The target is a Haloferacaceae response regulator with a CheY-like receiver domain and a winged-helix DNA-binding domain.

Target sequence: MTLTAADVPLKRPTVLVADDEVALTDSIAVWLSDSYRVRTAYDGHEALREFGPSVDIVLLDRHMPGLSGEHVMARLNEMSANPQAALLTATSTDDFRSEVDELGFDAYLTKPISKTELLGVVSDLAAAASESAQH

Starting minibinder: SEKYLDKMLKLLEKYGVGPEDYDIEPLEEYQRRLDDPNLSEEERNEIEGEFGQHVLRIIREYRKRKAQQ

Here is the predicted structure of the unmutated complex.
């Protein structure tokens, strides 16, 4: 499709991936880059610096040095930001789901991360983000 | 267009993992599976996921060895 000023299509959603295991973060970015614009961060403070109004979806590792994924999400809530959010975790969510649901996470991915499950979750989050952006 | 193997080799190189630090044959086998013209999108995603996880194990073991030196 050739774009013109009169035919600007919807831009690809932007996903911020934050995980302190740099190789995992970069691998996830490779998996998503065919369909999404991807930003990466390797700790919680970087995640906050990389976040901005153009970010539609955040994927946050639970255990990062400095600020945990939960702390990053709490900071985004204080800013009145409302990205679609998934928590990445090494453990089953059964033990902490109510706490993270209260923070506003929309999805959970258990490590090791399946490309197929990741794409499915991110696709669902992107659809939800698109509906929200129409306001 | 860039093959998935090339993307994975770049990732290894980025983390200092040289060709002497791993066996290339399993990675080439993943690429041969990806080269099948009859793959569905779902099958491709599964193979790429397995390939990526294999490369991550290589990087993790490499970094573990370096941290112990």
């Amino acid at each position: 499709m050739t774009l013109t000023a009169a035919d600007v299509p919807l831009k690809r959603p932007t996903v911020l991936v934050a995980d302190d295991e740099v190789a995992l973060t970069d691998s996830i970015a490779v998996w998503l880059s065919d369909s999404y614009r991807v930003r990466t961060a390797y700790d919680g403070h970087e995640a906050l610096r990389e976040f901005g109004p153009s970010v539609d979806i955040v994927l946050l590792d639970r255990h990062m040095p400095g600020l945990s994924g939960e702390h990053v999400m709490a900071r985004l809530n204080e800013m009145s930001a409302n990205p679609q959010a998934a928590l990445l975790t090494a453990t089953s969510t059964d033990d902490f789901r109510s706490e993270v649901d209260e923070l506003g996470f929309d999805a959970y991915l258990t490590k090791p991360i399946s490309k197929t499950e990741l794409l499915g979750v991110v696709s669902d989050l992107a659809a939800a983000a698109s509906e929200s952006a129409q306001h | 267009s860039e093959k998935y193997l090339d993307k994975m080799l770049k990732l290894l190189e980025k983390y200092g993992v040289g060709p002497e630090d791993y066996d290339i044959e399993p990675l080439e086998e993943y690429q041969r599976r990806l080269d099948d013209p009859n793959l569905s999108e779902e099958e491709r995603n599964e193979i790429e996921g397995e390939f990526g996880q294999h490369v991550l194990r290589i990087i993790r073991e490499y970094r573990k060895r370096k941290a112990q030196q």

All structures and effects described here come from computation, not from experiment.

## Mutant 1: E48I+G49E+R60E

E48I+G49E+R60E is expected to hurt relative to the starting design, our first incumbent. In binder helix 3, it replaces an acid with a hydrophobe, puts an acid in place of glycine and reverses a positive charge. Neither design can be placed reliably on the target, so contacts cannot explain the result.

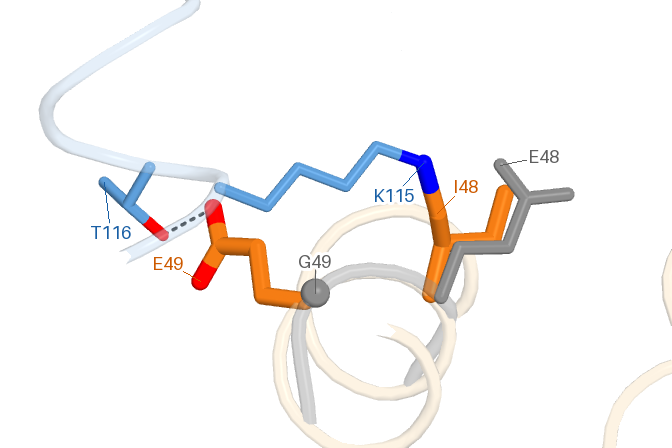
G49E and E48I near target Lys115 and Thr116, with the old binder laid onto the new pose; close-ups show old side chains in gray, new ones in orange and target residues in blue. The close-ups each come from a single predicted structure, whose polar contacts are dashed; the text counts only contacts that most of the models share.

## Mutant 2: K14R+N45E

The pair K14R+N45E is also expected to hurt. Arginine keeps the positive charge in binder helix 1, while glutamate turns a neutral amide in helix 3 into a longer acid. The binding mode remains uncertain, and either edit could be responsible.

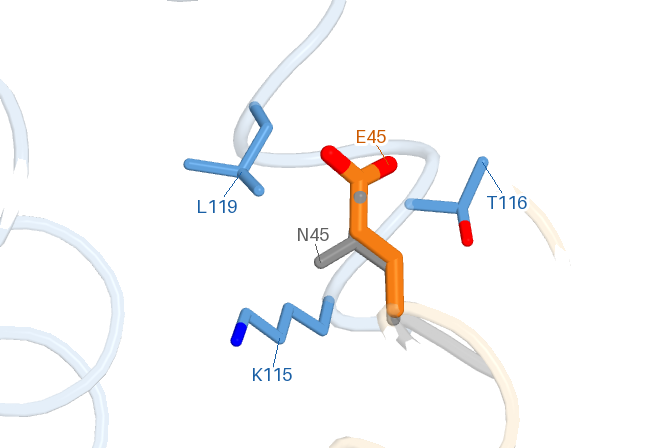
N45E beside target Lys115, Thr116 and Leu119.

## Mutant 3: Y15Q

On its own, Y15Q is expected to hurt. Glutamine can still form hydrogen bonds from binder helix 1, but it lacks tyrosine's broad, rigid ring. Without a dependable pose, we cannot tie the loss to any target residue.

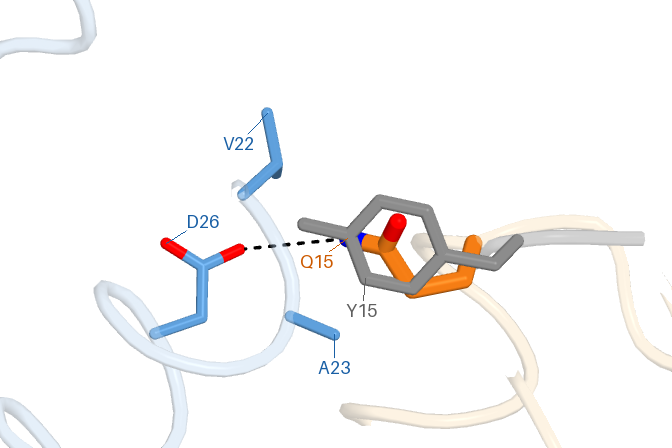
Y15Q with target Val22, Ala23 and Asp26.

## Mutant 4: Y4W+K14R+E48Y

Combining Y4W+K14R+E48Y is expected to hurt. The binder gains a larger ring at position 4 and a new one at 48, while position 14 stays positive. Aromatic rings often anchor interfaces, but these additions leave the binder's placement unresolved.

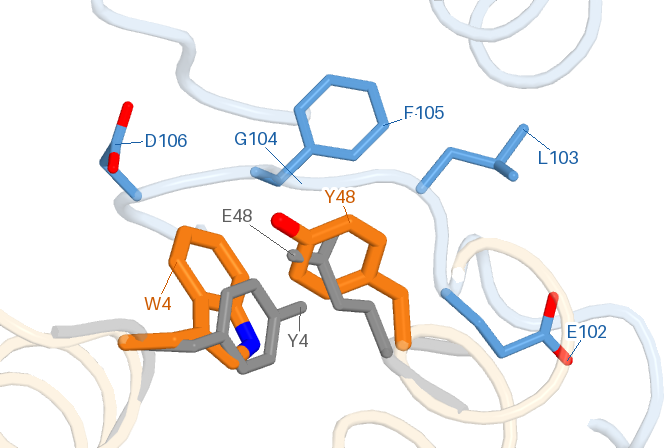
Y4W and E48Y near target Glu102, Leu103, Gly104, Phe105 and Asp106, with the old binder laid onto the new pose.

## Mutant 5: E46S+Q53M+R60H

The edits E46S+Q53M+R60H are expected to hurt. Binder helix 3 trades two charged side chains for shorter, largely neutral ones, and an amide for hydrophobic methionine. The modelled complex is too uncertain to show which change matters.

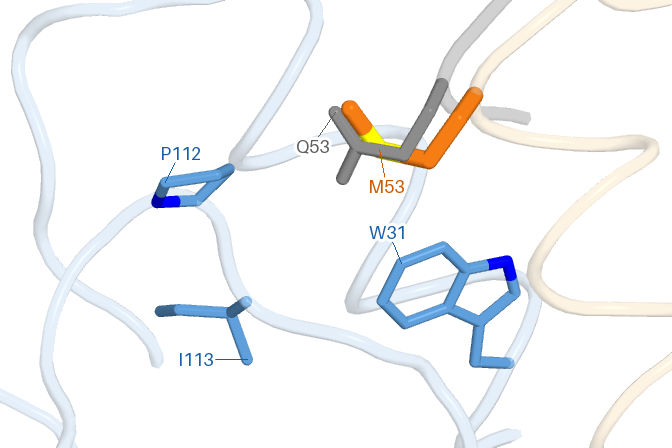
Q53M alongside target Trp31, Pro112 and Ile113.

## Mutant 6: Y4I

Y4I is expected to hurt. Because the edit comes alone, we learn that this background prefers tyrosine to a branched aliphatic side chain at binder position 4. The ring may be useful, though there are no trustworthy contacts to support that inference.

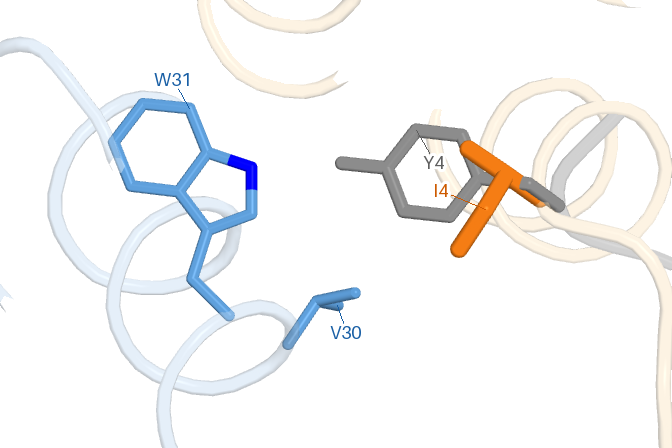
Y4I next to target Val30 and Trp31.

## Mutant 7: G49I

The single edit G49I is expected to hurt. Glycine takes up almost no room, so isoleucine might crowd its surroundings in binder helix 3. That would also fit G49E in mutant 1, but it remains a guess without a settled pose.

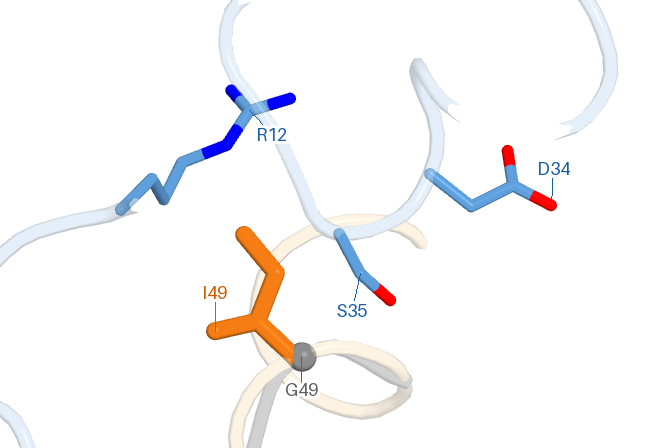
G49I near target Arg12, Asp34 and Ser35, with the old binder superimposed on the new pose.

## Mutant 8: E48L

E48L is expected to hurt, leaving the starting design as the incumbent. Leucine suits helices well, so the loss of binder Glu48's charge is a likelier cause than damage to the helix. Neither design docks convincingly enough to identify a partner for that charge.

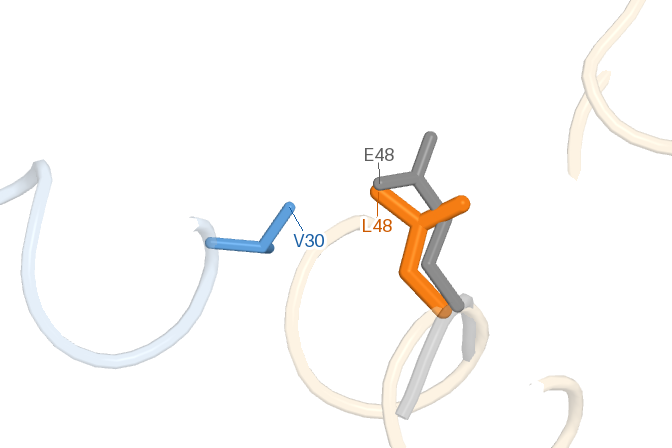
E48L near target Val30, with the old binder superimposed on the new pose.

## Mutant 9: Y4F+E28L+R57A

Y4F+E28L+R57A is expected to help, and this mutant becomes the incumbent. For the first time, the binder has a well-defined predicted position on the target. Its Phe4, a tyrosine without the hydroxyl, rests against target Trp31, a natural partner for a nonpolar ring.

Binder Leu28 in helix 2 and Ala57 in helix 3 make no consistent contact with the target. It is tempting to credit Phe4, but the other edits each remove a charge and could influence the fold or its orientation. All three are carried forward, with their contributions unseparated.

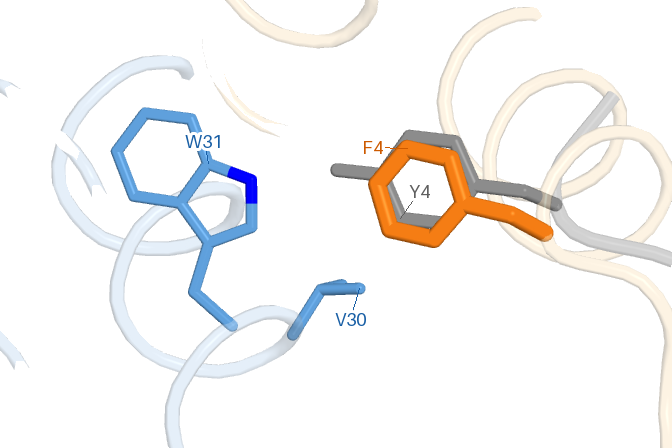
Y4F next to target Val30 and Trp31.

## Mutant 10: Y15Q

In the new background, Y15Q is expected to make little difference, and the incumbent stays. Binder Tyr15 lies against target Val22 and Ala23, hydrogen-bonds to their backbone and forms another hydrogen bond with target Asp26. Gln15 retains only the packing with Ala23.

The contacts do not explain why losing so much costs so little. Notice also that the same edit is unfavorable in mutant 3: an edit's effect depends on the sequence around it.

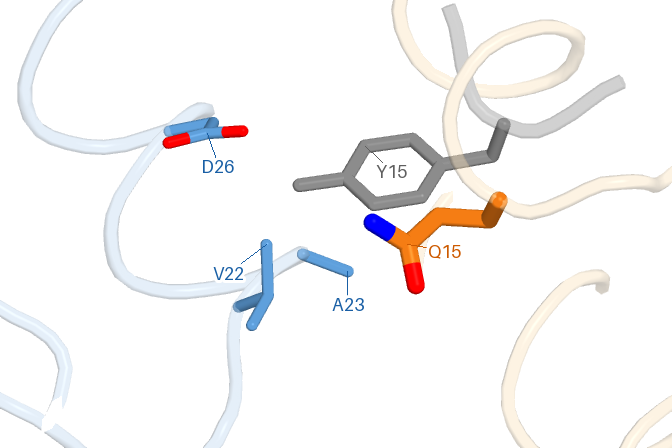
Y15Q with target Val22, Ala23 and Asp26.

## Mutant 11: E46D+R60F

Together, E46D+R60F are expected to hurt. In the incumbent, binder Glu46 hydrogen-bonds to target Thr116, and binder Arg60 forms a salt bridge with target Glu21. The mutant no longer has a reliable pose.

Aspartate keeps the charge but is one carbon shorter, so it may fail to reach the threonine. Phenylalanine cannot form a salt bridge at all. Either change, or both, could account for the decline.

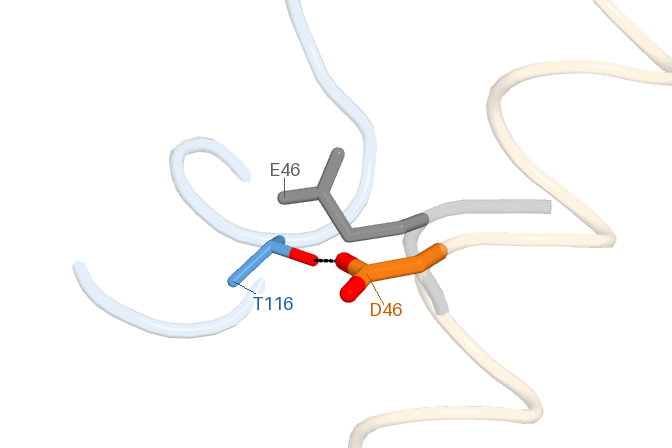
E46D beside target Thr116.

## Mutant 12: E29K

E29K is expected to be neutral and is not kept. Neither glutamate nor lysine at this position in binder helix 2 engages the target consistently, which probably explains why a charge reversal is tolerated. Elsewhere, binder Gln53 picks up packing against target Trp31, without a clear overall benefit.

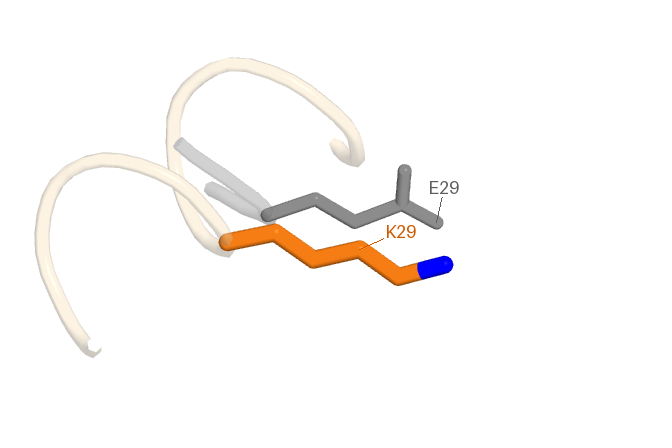
E29K, with no target residue close enough to be drawn.

## Mutant 13: K14E+N45I

K14E+N45I is expected to hurt badly. The incumbent's Lys14 forms a salt bridge with target Asp26, and its Asn45 sits against target Lys115 and Leu119. After the edits, the binder's placement becomes uncertain.

Unlike the reversal at position 29, this one would turn an attraction across the interface into repulsion between two acids. Isoleucine at 45 also puts a branched, nonpolar group where an amide meets the target's lysine, so we cannot blame the charge alone.

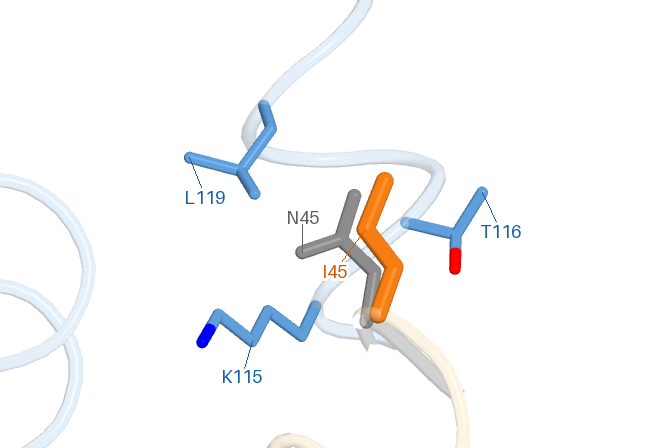
N45I beside target Lys115, Thr116 and Leu119.

## Mutant 14: M8Q+R63K

The pair M8Q+R63K is expected to help, and both edits enter the incumbent. Binder Met8 packs against target Val30, whereas Gln8 only grazes it. Position 63 in binder helix 3 stays positive and has no lasting target contact before or after.

These contacts offer no clear reason for the gain. A polar side chain may suit position 8 if it is partly exposed to water, but neither edit is tested alone.

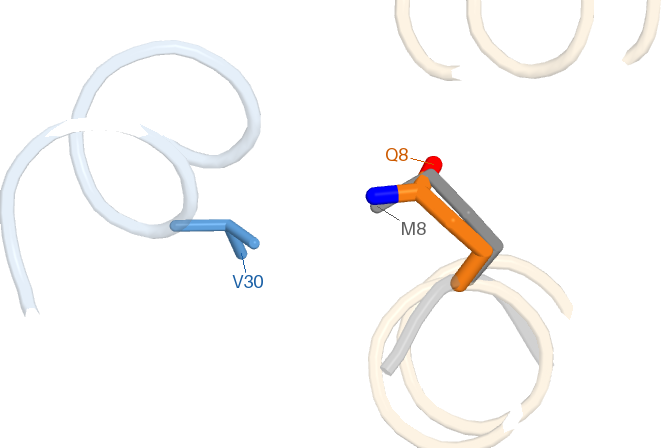
M8Q next to target Val30.

## Mutant 15: Y15H

Y15H is expected to help greatly, giving a new incumbent. Binder His15 preserves tyrosine's packing against target Val22 and Ala23 and its hydrogen bond to target Asp26. It gives up the hydrogen bonds to the target backbone.

Compare the three side chains tried here. Glutamine is smaller than tyrosine but loses both Val22 and Asp26, while histidine keeps them with a compact ring that can donate a hydrogen bond. One reading is that histidine makes the useful contacts with less bulk to accommodate, although the contacts alone do not explain the size of the gain.

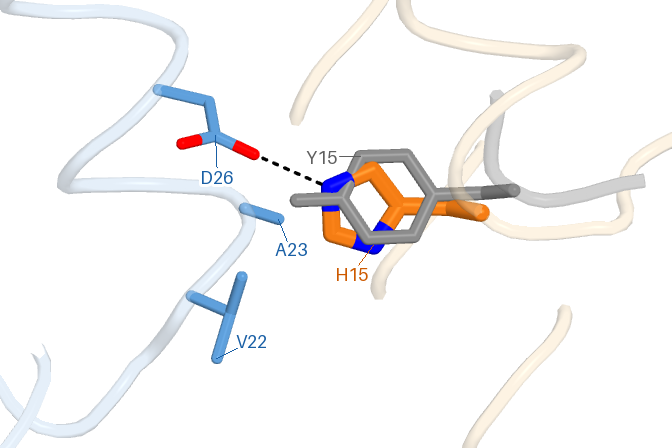
Y15H with target Val22, Ala23 and Asp26.

## Mutant 16: F4V+E48Y+Q53L

The combination F4V+E48Y+Q53L is expected to hurt severely. It alters three binder residues that all meet target Trp31. Phe4 packs against that tryptophan and target Val30. Glu48 hydrogen-bonds to Trp31 through its own backbone, and both packs against and forms a salt bridge with target Lys115. Gln53 leans on Trp31 and hydrogen-bonds to the backbone of target Ile113.

No dependable pose survives. Valine offers less surface than phenylalanine, tyrosine lacks the charge for the salt bridge, and leucine's side chain cannot hydrogen-bond. Removing Glu48 might ease repulsion from nearby target Asp34, but any such relief appears to be outweighed.

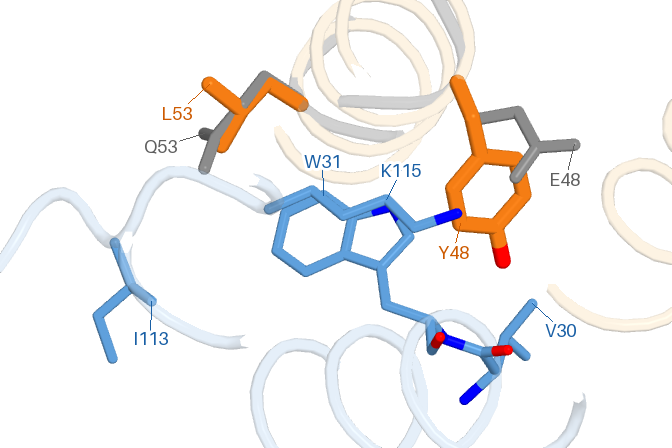
E48Y and Q53L among target Val30, Trp31, Ile113 and Lys115, with the mutant laid onto the earlier design's pose.

## Mutant 17: F4Q+E48F+L56R

F4Q+E48F+L56R is likewise expected to hurt a great deal. The binder loses the ring that covers target Val30 and Trp31 and the acid that pairs with target Lys115. Its Leu56, which nestles against target Ala23 and Leu24, becomes a long, charged arginine.

The resulting complex is poorly defined. Putting polar groups on nonpolar patches while removing a charge partner plausibly mismatches all three sites, but their shares of the damage are unknown.

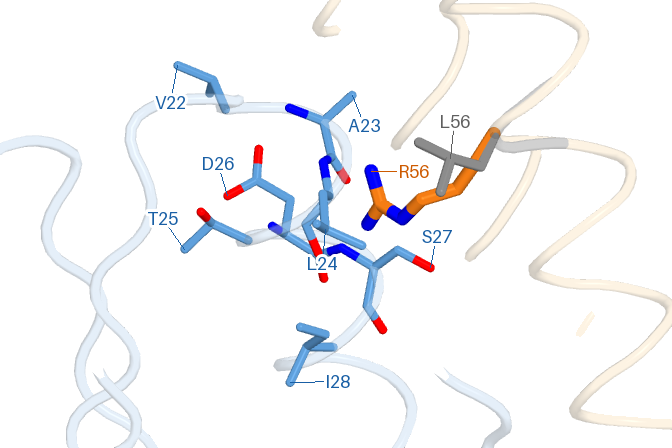
L56R beside target residues Val22 through Ile28, with the mutant laid onto the earlier design's pose.

## Mutant 18: L56H

By itself, L56H is expected to hurt sharply. Binder Leu56 makes hydrophobic contact with target Ala23 and Leu24, and replacing it is enough to leave the whole pose in doubt. This patch probably needs a nonpolar side chain, which also fits the arginine in mutant 17. Histidine has an acid to bond with at position 15, but here it may pay for shedding water with no such return.

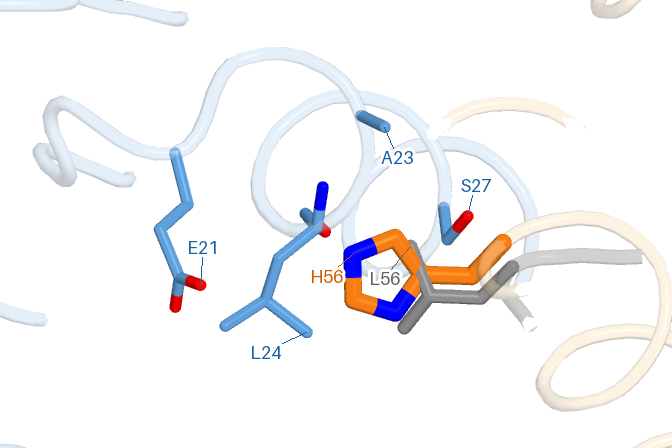
L56H with target Glu21, Ala23, Leu24 and Ser27.

## The final design

The best design overall is mutant 15, which carries Y4F+M8Q+Y15H+E28L+R57A+R63K. It is predicted to be far better than the start, with a confidently modelled interface formed by binder helices 1 and 3.

Final sequence: SEKFLDKQLKLLEKHGVGPEDYDIEPLLEYQRRLDDPNLSEEERNEIEGEFGQHVLAIIREYKKRKAQQ

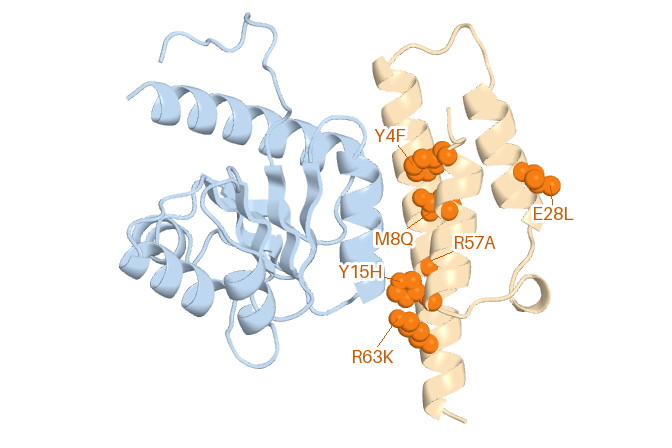
The whole final complex, with the target in pale blue, the binder in pale orange and side chains that differ from the start as orange spheres.

## What this target wants from a binder

The predictions favor nonpolar cover for two target patches. At Val30 and Trp31, the binder supplies aromatic Phe4, supported by packing from Lys7 and Gln53. At Ala23 and Leu24, it supplies aliphatic Leu56, with Ile59 also touching Ala23. Between the patches, binder Leu11 lies against target Asp26 and Ser27. At binder position 15, the preferred side chain is histidine, a small ring that packs while hydrogen-bonding to Asp26.

Around these patches, the models favor complementary charges: binder Lys7 with target Asp34, Lys14 with Asp26, Glu48 with Lys115, and Arg60 with Glu21. Polar binder residues Asn45, Glu46 and Gln53 add hydrogen bonds to target Lys115, Thr116 and the Ile113 backbone, respectively.

The clearest evidence comes from the single edits at binder positions 15 and 56, while most other preferences rest on combined edits, uncertain poses or modelled contacts alone. With that caution, the predictions argue against a polar residue at 56, losing the ring at 4, adding bulk at 49, or removing the charges at 14, 48 and 60.